The target was a bacterial [ribosomal protein bS18]-alanine N-acetyltransferase, with the sequence: MTEVIAIRALEADDLDEMMKIEQLAHEFPWSEATLGSCFGRFYRALGLYLGPELQGFCLLQVLFEEATLMNICIAPAAQGQGLGRQLLQAAIELLKETGVERLLLEVRVGNAAAIALYRRLGFIETGSRADYYQAKEGREDALLMELSLHSS

The starting design was a 94-residue minibinder: SRPRVLILEAIERLIEEFEKLKEKVKGKPNEKDITRFLNSVIKDLEEALKKSKEKSDRELLKILLRQAAYVDKSDDIPPPKFVYEVLEKLDDKV

A model of the two together, with the target as the first chain:
């Protein structure tokens, strides 16, 4: 039987649990200082729970009519079940309810699976940024994408 | 305007902080890549200053906050503390 999925807001007190997932989910994880900088007036955080356990989160920077997906991850043990999509869809709905008009993101150009997911959700490519991401050898470009949240 | 002055001064200071960071990474293994990245961010901030008369306070604040909160998972660069101090001074004026 699957555990109950719940998505709810996170606050700064959740940082320790978020750090555990961050360190497991990313090859180049953020420090606690960087992760903790995404709270306050211009930030929103959502967590995905399986029963009592936090299994994923996303961080949004909300600047007036525009938001940026700063970070999103699902704990490796919970991956492969569409939970990242569910979390991102919840973030999109939250942003629509608050009057945000577009959601921006950056993604590694080599992350074909994430790019495909973003395209399915209606994101379009808006540009690129050379050498944006650290990689094992040198750096990797970012693809810039945008989702319109207007009256869809 | 007062909010505009605070925002522009913060952008100038952020450029200075990133220029200092470039000096700190001289001689380190990833110097070229980190420097190229920081030069790109500095260029965007300098363009914002150069064209500031064409931009609203809100647009300038968005540029400041995006570049200051520019976190690259591989570089781990959180916003400098002074950015939060500017936000407190702006409060709900912008």

The site included a hydrophobic patch (target F42, L63 and F64) bordered by R41, E65 and E66. It extended to a stretch running from target W30 to S37, and to a strand and loop carrying R129, D131, Y132 and R139. Binder helix 3 lay across the site, with helix 2 facing target R129 and helix 4 near target R41 and F42. All structures were computed, and every effect on binding is a prediction drawn from them rather than a measurement.

## Trial 1: D92Q

Binding was examined for the D92Q variant, and the prediction was a loss relative to the baseline, initially the starting design. Binder D92, in helix 4, only grazed target R41, and glutamine made no stable contact. Losing a negative charge near that arginine may have mattered, but the contacts offered no clear explanation.

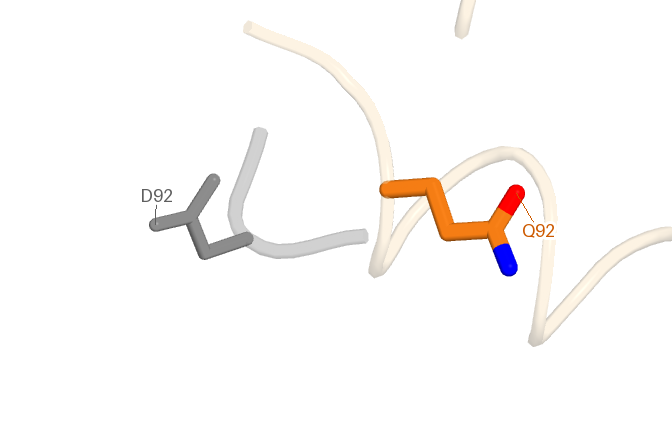
D92Q, with the old binder laid onto the new pose; old side chains are gray, new ones orange and target residues blue, although none is close enough to appear here. Throughout, dashed lines are the polar contacts of just the one model drawn; the text goes by what most predictions agree on, which may be fewer bonds.

## Trial 2: R58W/D76N

On this prediction, R58W/D76N would make binding far weaker. Binder R58 in helix 3 had rested against target F64, while binder D76, in a loop, had touched target W30 and hydrogen-bonded to S31 and T34. The variant could not be placed reliably on the target, and this trial did not separate the two mutations.

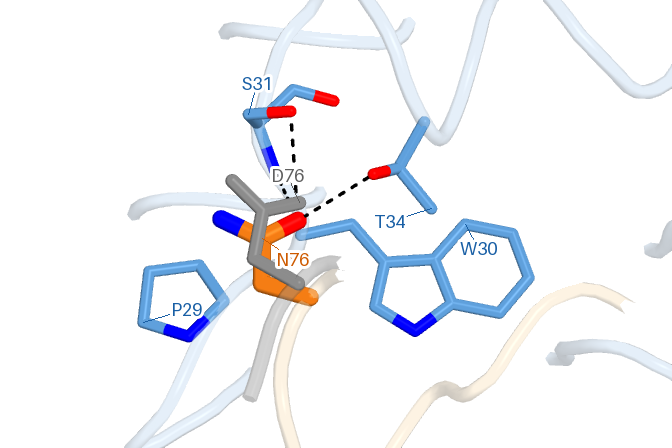
D76N with target P29, W30, S31 and T34.

## Trial 3: L65M

The call for L65M was that predicted binding was about flat, and the baseline was retained. In binder helix 3, leucine had contacted target F42 and L63, whereas methionine contacted only L63. The patch appeared to accept either hydrophobic side chain.

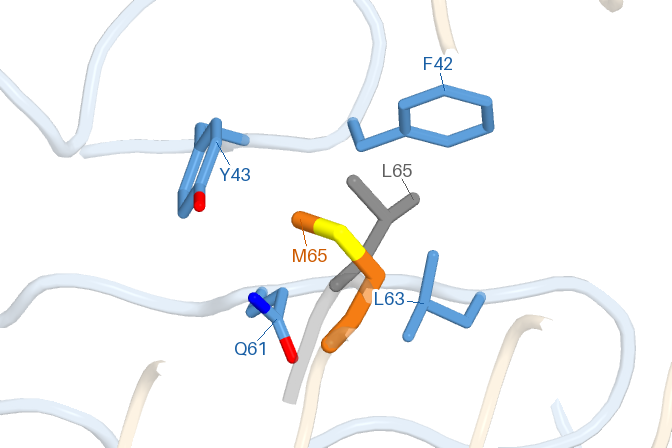
L65M with target F42, Y43, Q61 and L63.

## Trial 4: Y84T

For Y84T, the computed result was approximate parity with the baseline, and the mutation was not kept. The tyrosine in binder helix 4 had hydrogen-bonded to the backbone of target S37, and the shorter threonine made no lasting contact. That bond apparently contributed little.

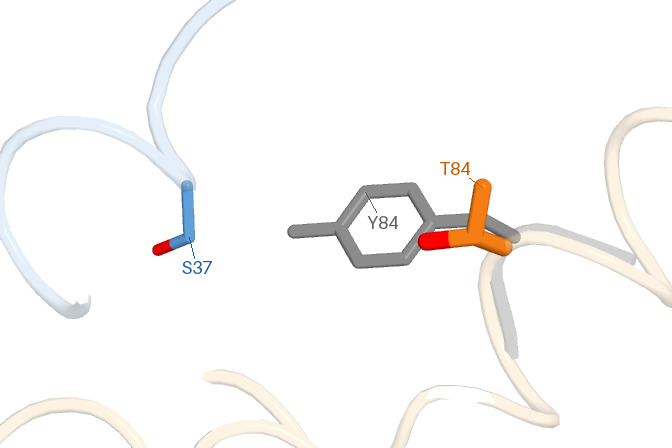
Y84T with target S37.

## Trial 5: R58M

As modelled, R58M would make binding much weaker. The arginine had lain against target F64, and with methionine no reliable binding arrangement emerged. Arginine's flat, charged end may suit the aromatic ring in a way that hydrophobicity alone cannot replace. Losing R58 could therefore also account for trial 2, leaving the effect of D76N unknown.

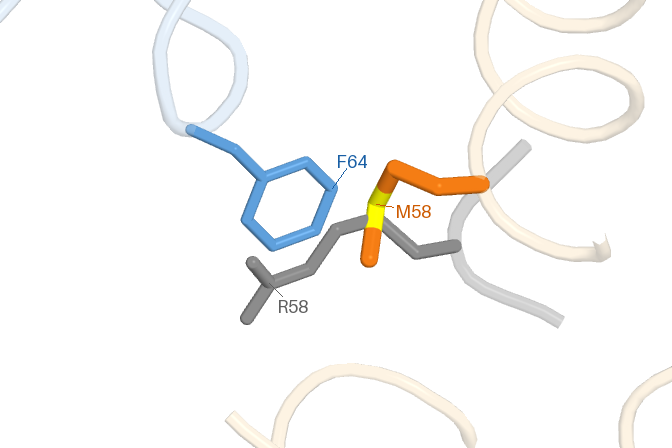
R58M with target F64.

## Trial 6: D33A/L65M

For D33A/L65M, predicted binding was up, and this variant became the baseline. In binder helix 2, D33 had touched target R139, while alanine touched both D131 and R139. Nearby, binder I34 and F37 gained contacts with target R139 and R129, respectively. Binder M65 again met target L63 but not F42.

Because L65M alone had been neutral, the gain probably came from D33A or from the combination. Removing an acid near target D131 may have relieved repulsion and let the helix settle against the loop.

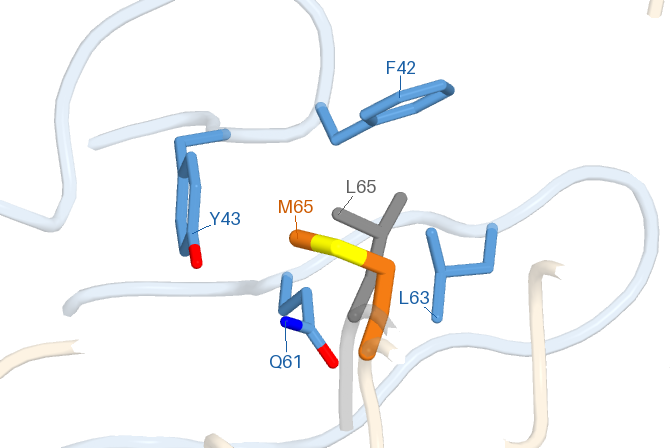
L65M with target F42, Y43, Q61 and L63.

## Trial 7: K73F

Binding was modelled for K73F, and the result was a loss relative to the new baseline. There, K73 in binder helix 3 lay along target W30 and M70 and formed a salt bridge with E106. Phenylalanine contacted target R139 instead. Lysine's flexible, nonpolar stem and charged tip seemed to suit this mixed surface better than a rigid ring.

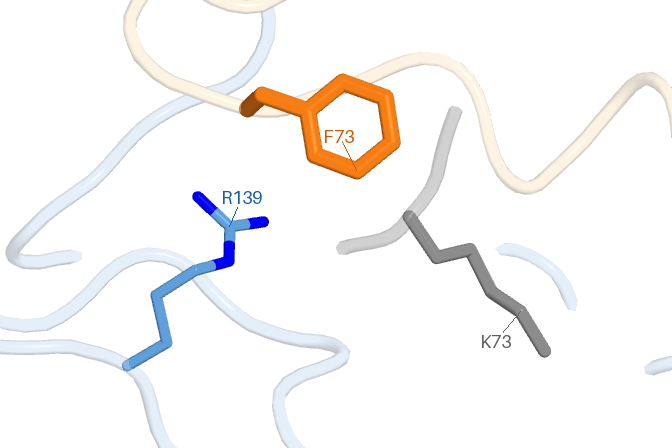
K73F with target R139, the old binder laid onto the new pose.

## Trial 8: R66L/Q67D

R66L/Q67D was predicted to make binding weaker. In binder helix 3, R66 had formed a salt bridge with target E66, hydrogen-bonded to T68 and touched L104, and binder Q67 had hydrogen-bonded to target R129. The new leucine and aspartate only brushed target E106 and R129, respectively. The lost polar contacts were a plausible cause, although neither mutation was tested alone.

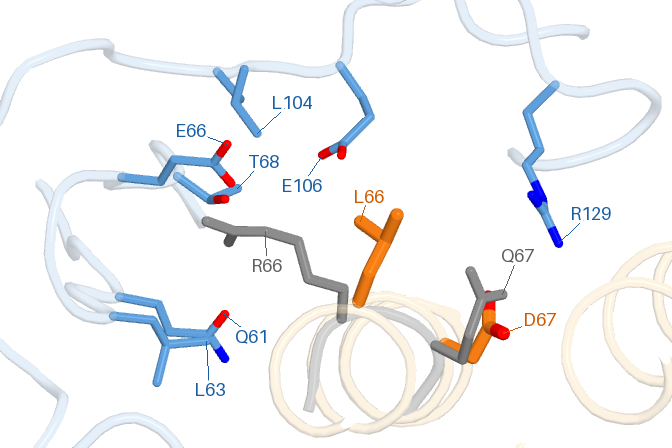
R66L/Q67D with target Q61, L63, E66, T68, L104, E106 and R129.

## Trial 9: S74E

The call for S74E was that computed binding was down. The serine in binder helix 3 had sat against target Y132, with its backbone hydrogen-bonded to Q134. Glutamate made only marginal contact with target Y133 and Q134, and binder helix 2 lost contacts with target R129 and R139. A larger, charged residue may have unsettled the fit along this loop.

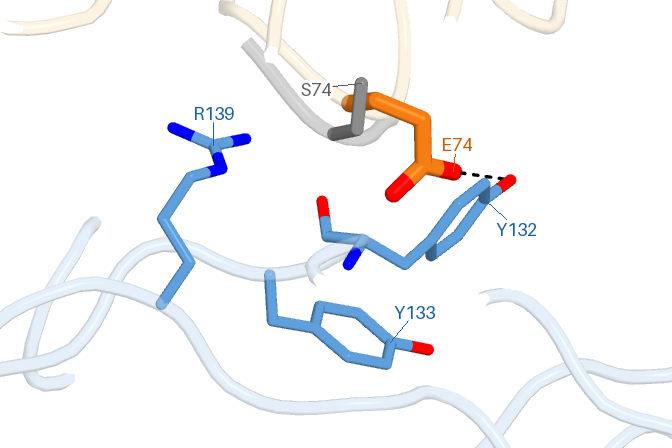
S74E with target Y132, Y133 and R139.

## Trial 10: R36I

When R36I was examined, the result was a predicted loss of binding against the baseline. R36 in binder helix 2 had formed a salt bridge with target D131, whereas isoleucine had no consistent partner. Binder S40 and D44 also lost their bonds to target R129, suggesting that the charge pair helped position the helix.

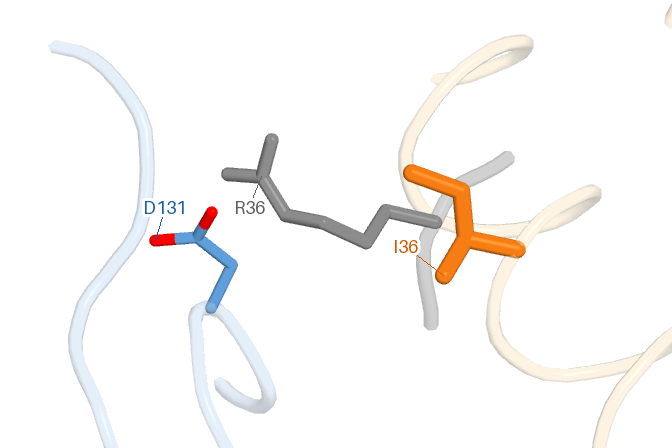
R36I with target D131.

## Trial 11: A33R

On this prediction, A33R would weaken binding. Alanine had fitted against target D131 and R139. Arginine still touched target R139 but brought a like charge close to it, and the bridge from binder R36 to target D131 disappeared. Together with trial 6, this suggested that a small neutral residue fits better than either charge beside this acid and base.

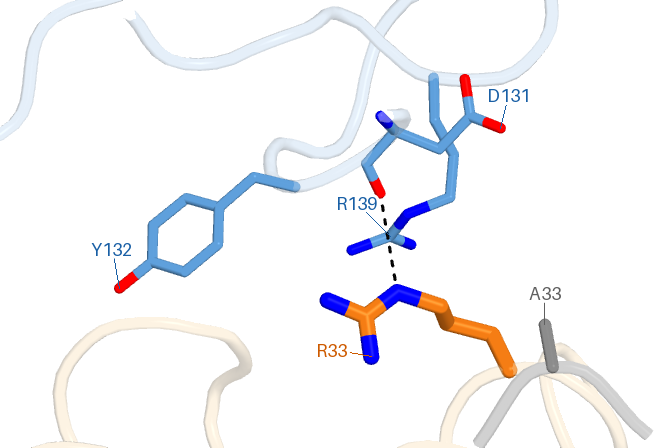
A33R with target D131, Y132 and R139, the old binder laid onto the new pose.

## Trial 12: D91V

For D91V, predicted binding was sharply up, and the mutation joined the baseline. D91 in binder helix 4 had engaged target R41 through a backbone hydrogen bond. Valine instead nestled against target F42 and F64, while binder M65 gained contacts with target F42 and Q61. Valine probably covered the aromatic patch without the cost of stripping water from a carboxylate.

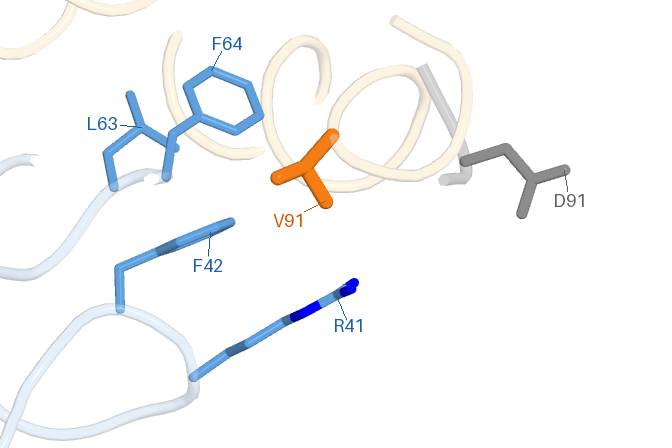
D91V with target R41, F42, L63 and F64, the old binder laid onto the new pose.

## Trial 13: D44I

Binding was computed for D44I, and the result was a loss relative to the updated baseline. The aspartate in binder helix 2 had formed a salt bridge with target R129. Isoleucine scarcely reached that arginine, and binder F37 lost contact with it too. The position appeared to benefit from a complementary charge.

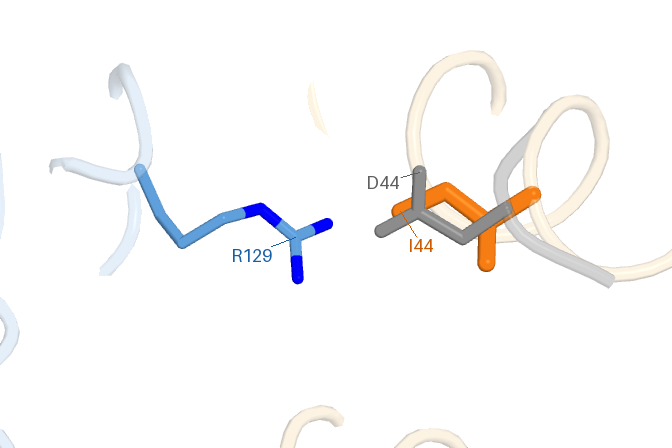
D44I with target R129.

## Trial 14: D72Q

As modelled, D72Q would make binding stronger, and it was carried forward. D72 in binder helix 3 had hydrogen-bonded to target T34 and S37. Glutamine kept the bond to target S37 and reached M70, while binder P78 also came against target S37. A longer, uncharged side chain probably suited this partly nonpolar surface better.

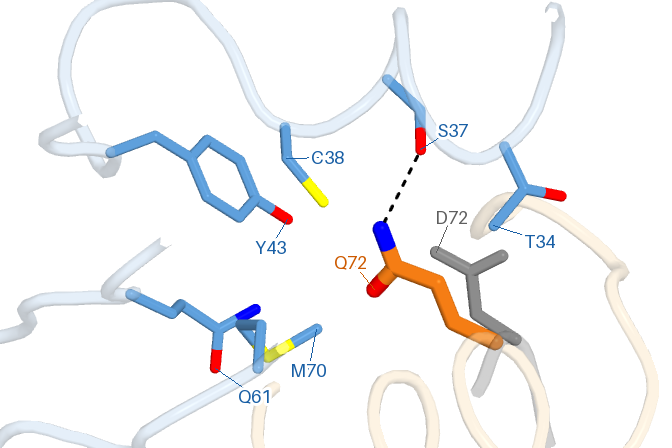
D72Q with target T34, S37, C38, Y43, Q61 and M70.

## Trial 15: Y70W

The call for Y70W was that expected binding was down. The tyrosine in binder helix 3 had contacted target E106, R129 and Y132. Tryptophan retained these partners, adding a hydrogen bond to E106 and a backbone hydrogen bond to Y132. However, binder N30 and A33 lost contact with target G138 and D131, respectively. The larger ring may have gained local bonds at the expense of the neighbouring fit.

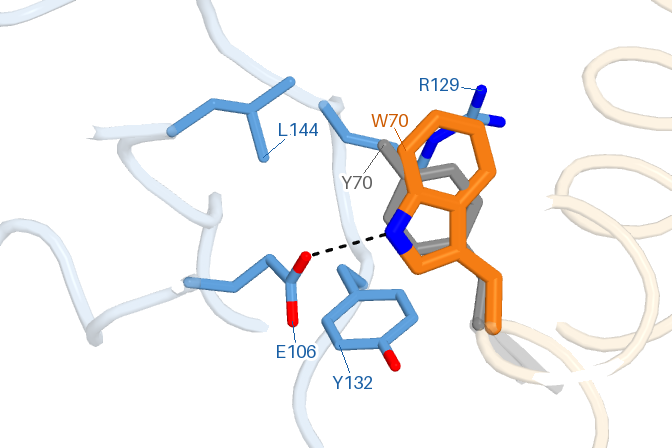
Y70W with target E106, R129, Y132 and L144.

## Trial 16: D44W/E88D

For D44W/E88D, the predicted result was a loss of binding relative to the baseline. Tryptophan replaced the salt bridge from binder D44 to target R129 with a glancing contact. In binder helix 4, shortening E88 to aspartate preserved a salt bridge with target R41 and added a backbone hydrogen bond to it, but gave up contact with F42. The outcome was consistent with trial 13, although either mutation could have contributed.

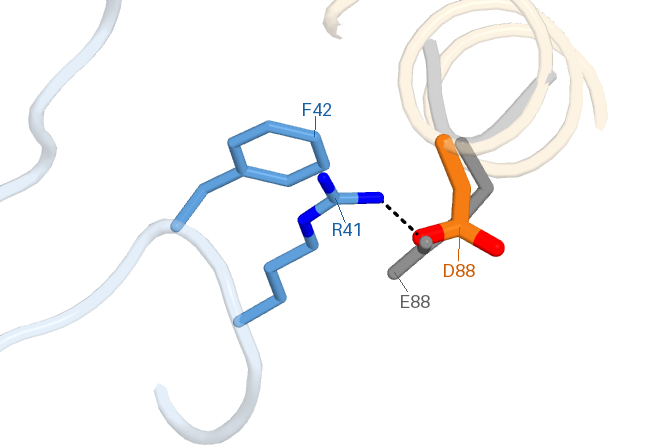
E88D with target R41 and F42.

## Trial 17: Q72L

On this prediction, Q72L would leave binding about the same, and glutamine was retained. Leucine gave up the hydrogen bond to target S37, kept contact with M70 and added W30 and T34. Extra nonpolar contact may have offset the lost bond, in keeping with a preference for an uncharged residue here.

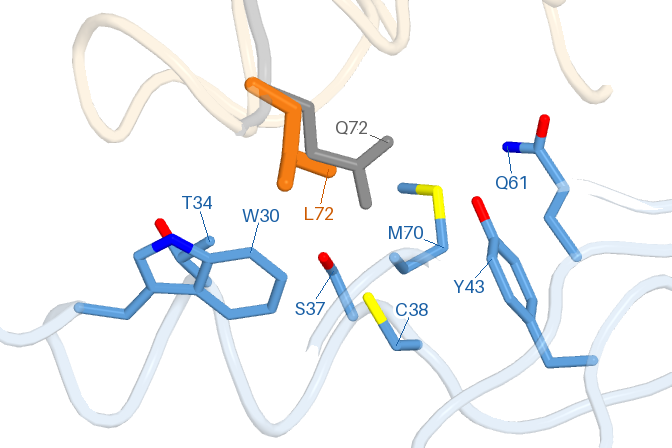
Q72L with target W30, T34, S37, C38, Y43, Q61 and M70.

## Final design and preferences of the site

The best design carried D33A/L65M/D72Q/D91V and was predicted to bind far better than the start, with a confidently modelled interface. Its sequence was: SRPRVLILEAIERLIEEFEKLKEKVKGKPNEKAITRFLNSVIKDLEEALKKSKEKSDRELLKILMRQAAYVQKSDDIPPPKFVYEVLEKLVDKV

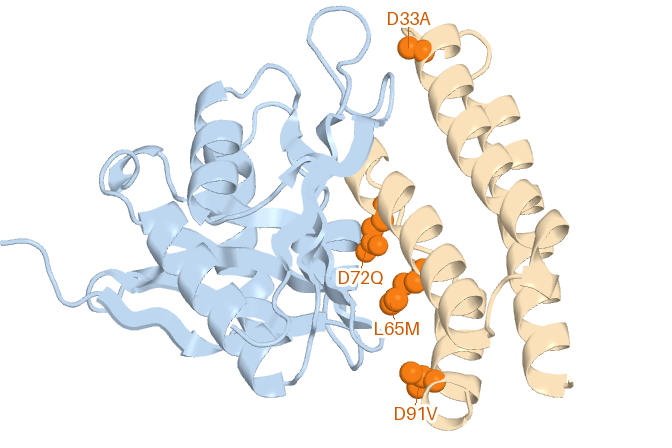
The whole final complex, with the target pale blue, the binder pale orange and the side chains that differ from the start as orange spheres.

The predictions favored hydrophobic cover for target F42, L63 and F64, most clearly valine at binder position 91, with either leucine or methionine at 65. At the edge of that patch they favored arginine at binder position 58, since both variants lacking it fared far worse. Near target M70, they favored an uncharged residue at binder position 72, either glutamine or leucine.

Elsewhere, the better-predicted designs paired binder R36, D44 and K73 with target D131, R129 and E106, respectively. Binder R66, Q67, D76 and E88 also made polar contacts, but were changed only in pairs of mutations, so their individual value remained uncertain. Along the target stretch from R129 to R139, the predictions favored small neutral residues at binder positions 33 and 74, and tyrosine over tryptophan at 70. They argued against trading salt bridges for hydrophobic side chains, adding bulk or charge at binder positions 33 and 74, and leaving an aspartate at 72 or 91 where an uncharged residue could reach nonpolar target surface.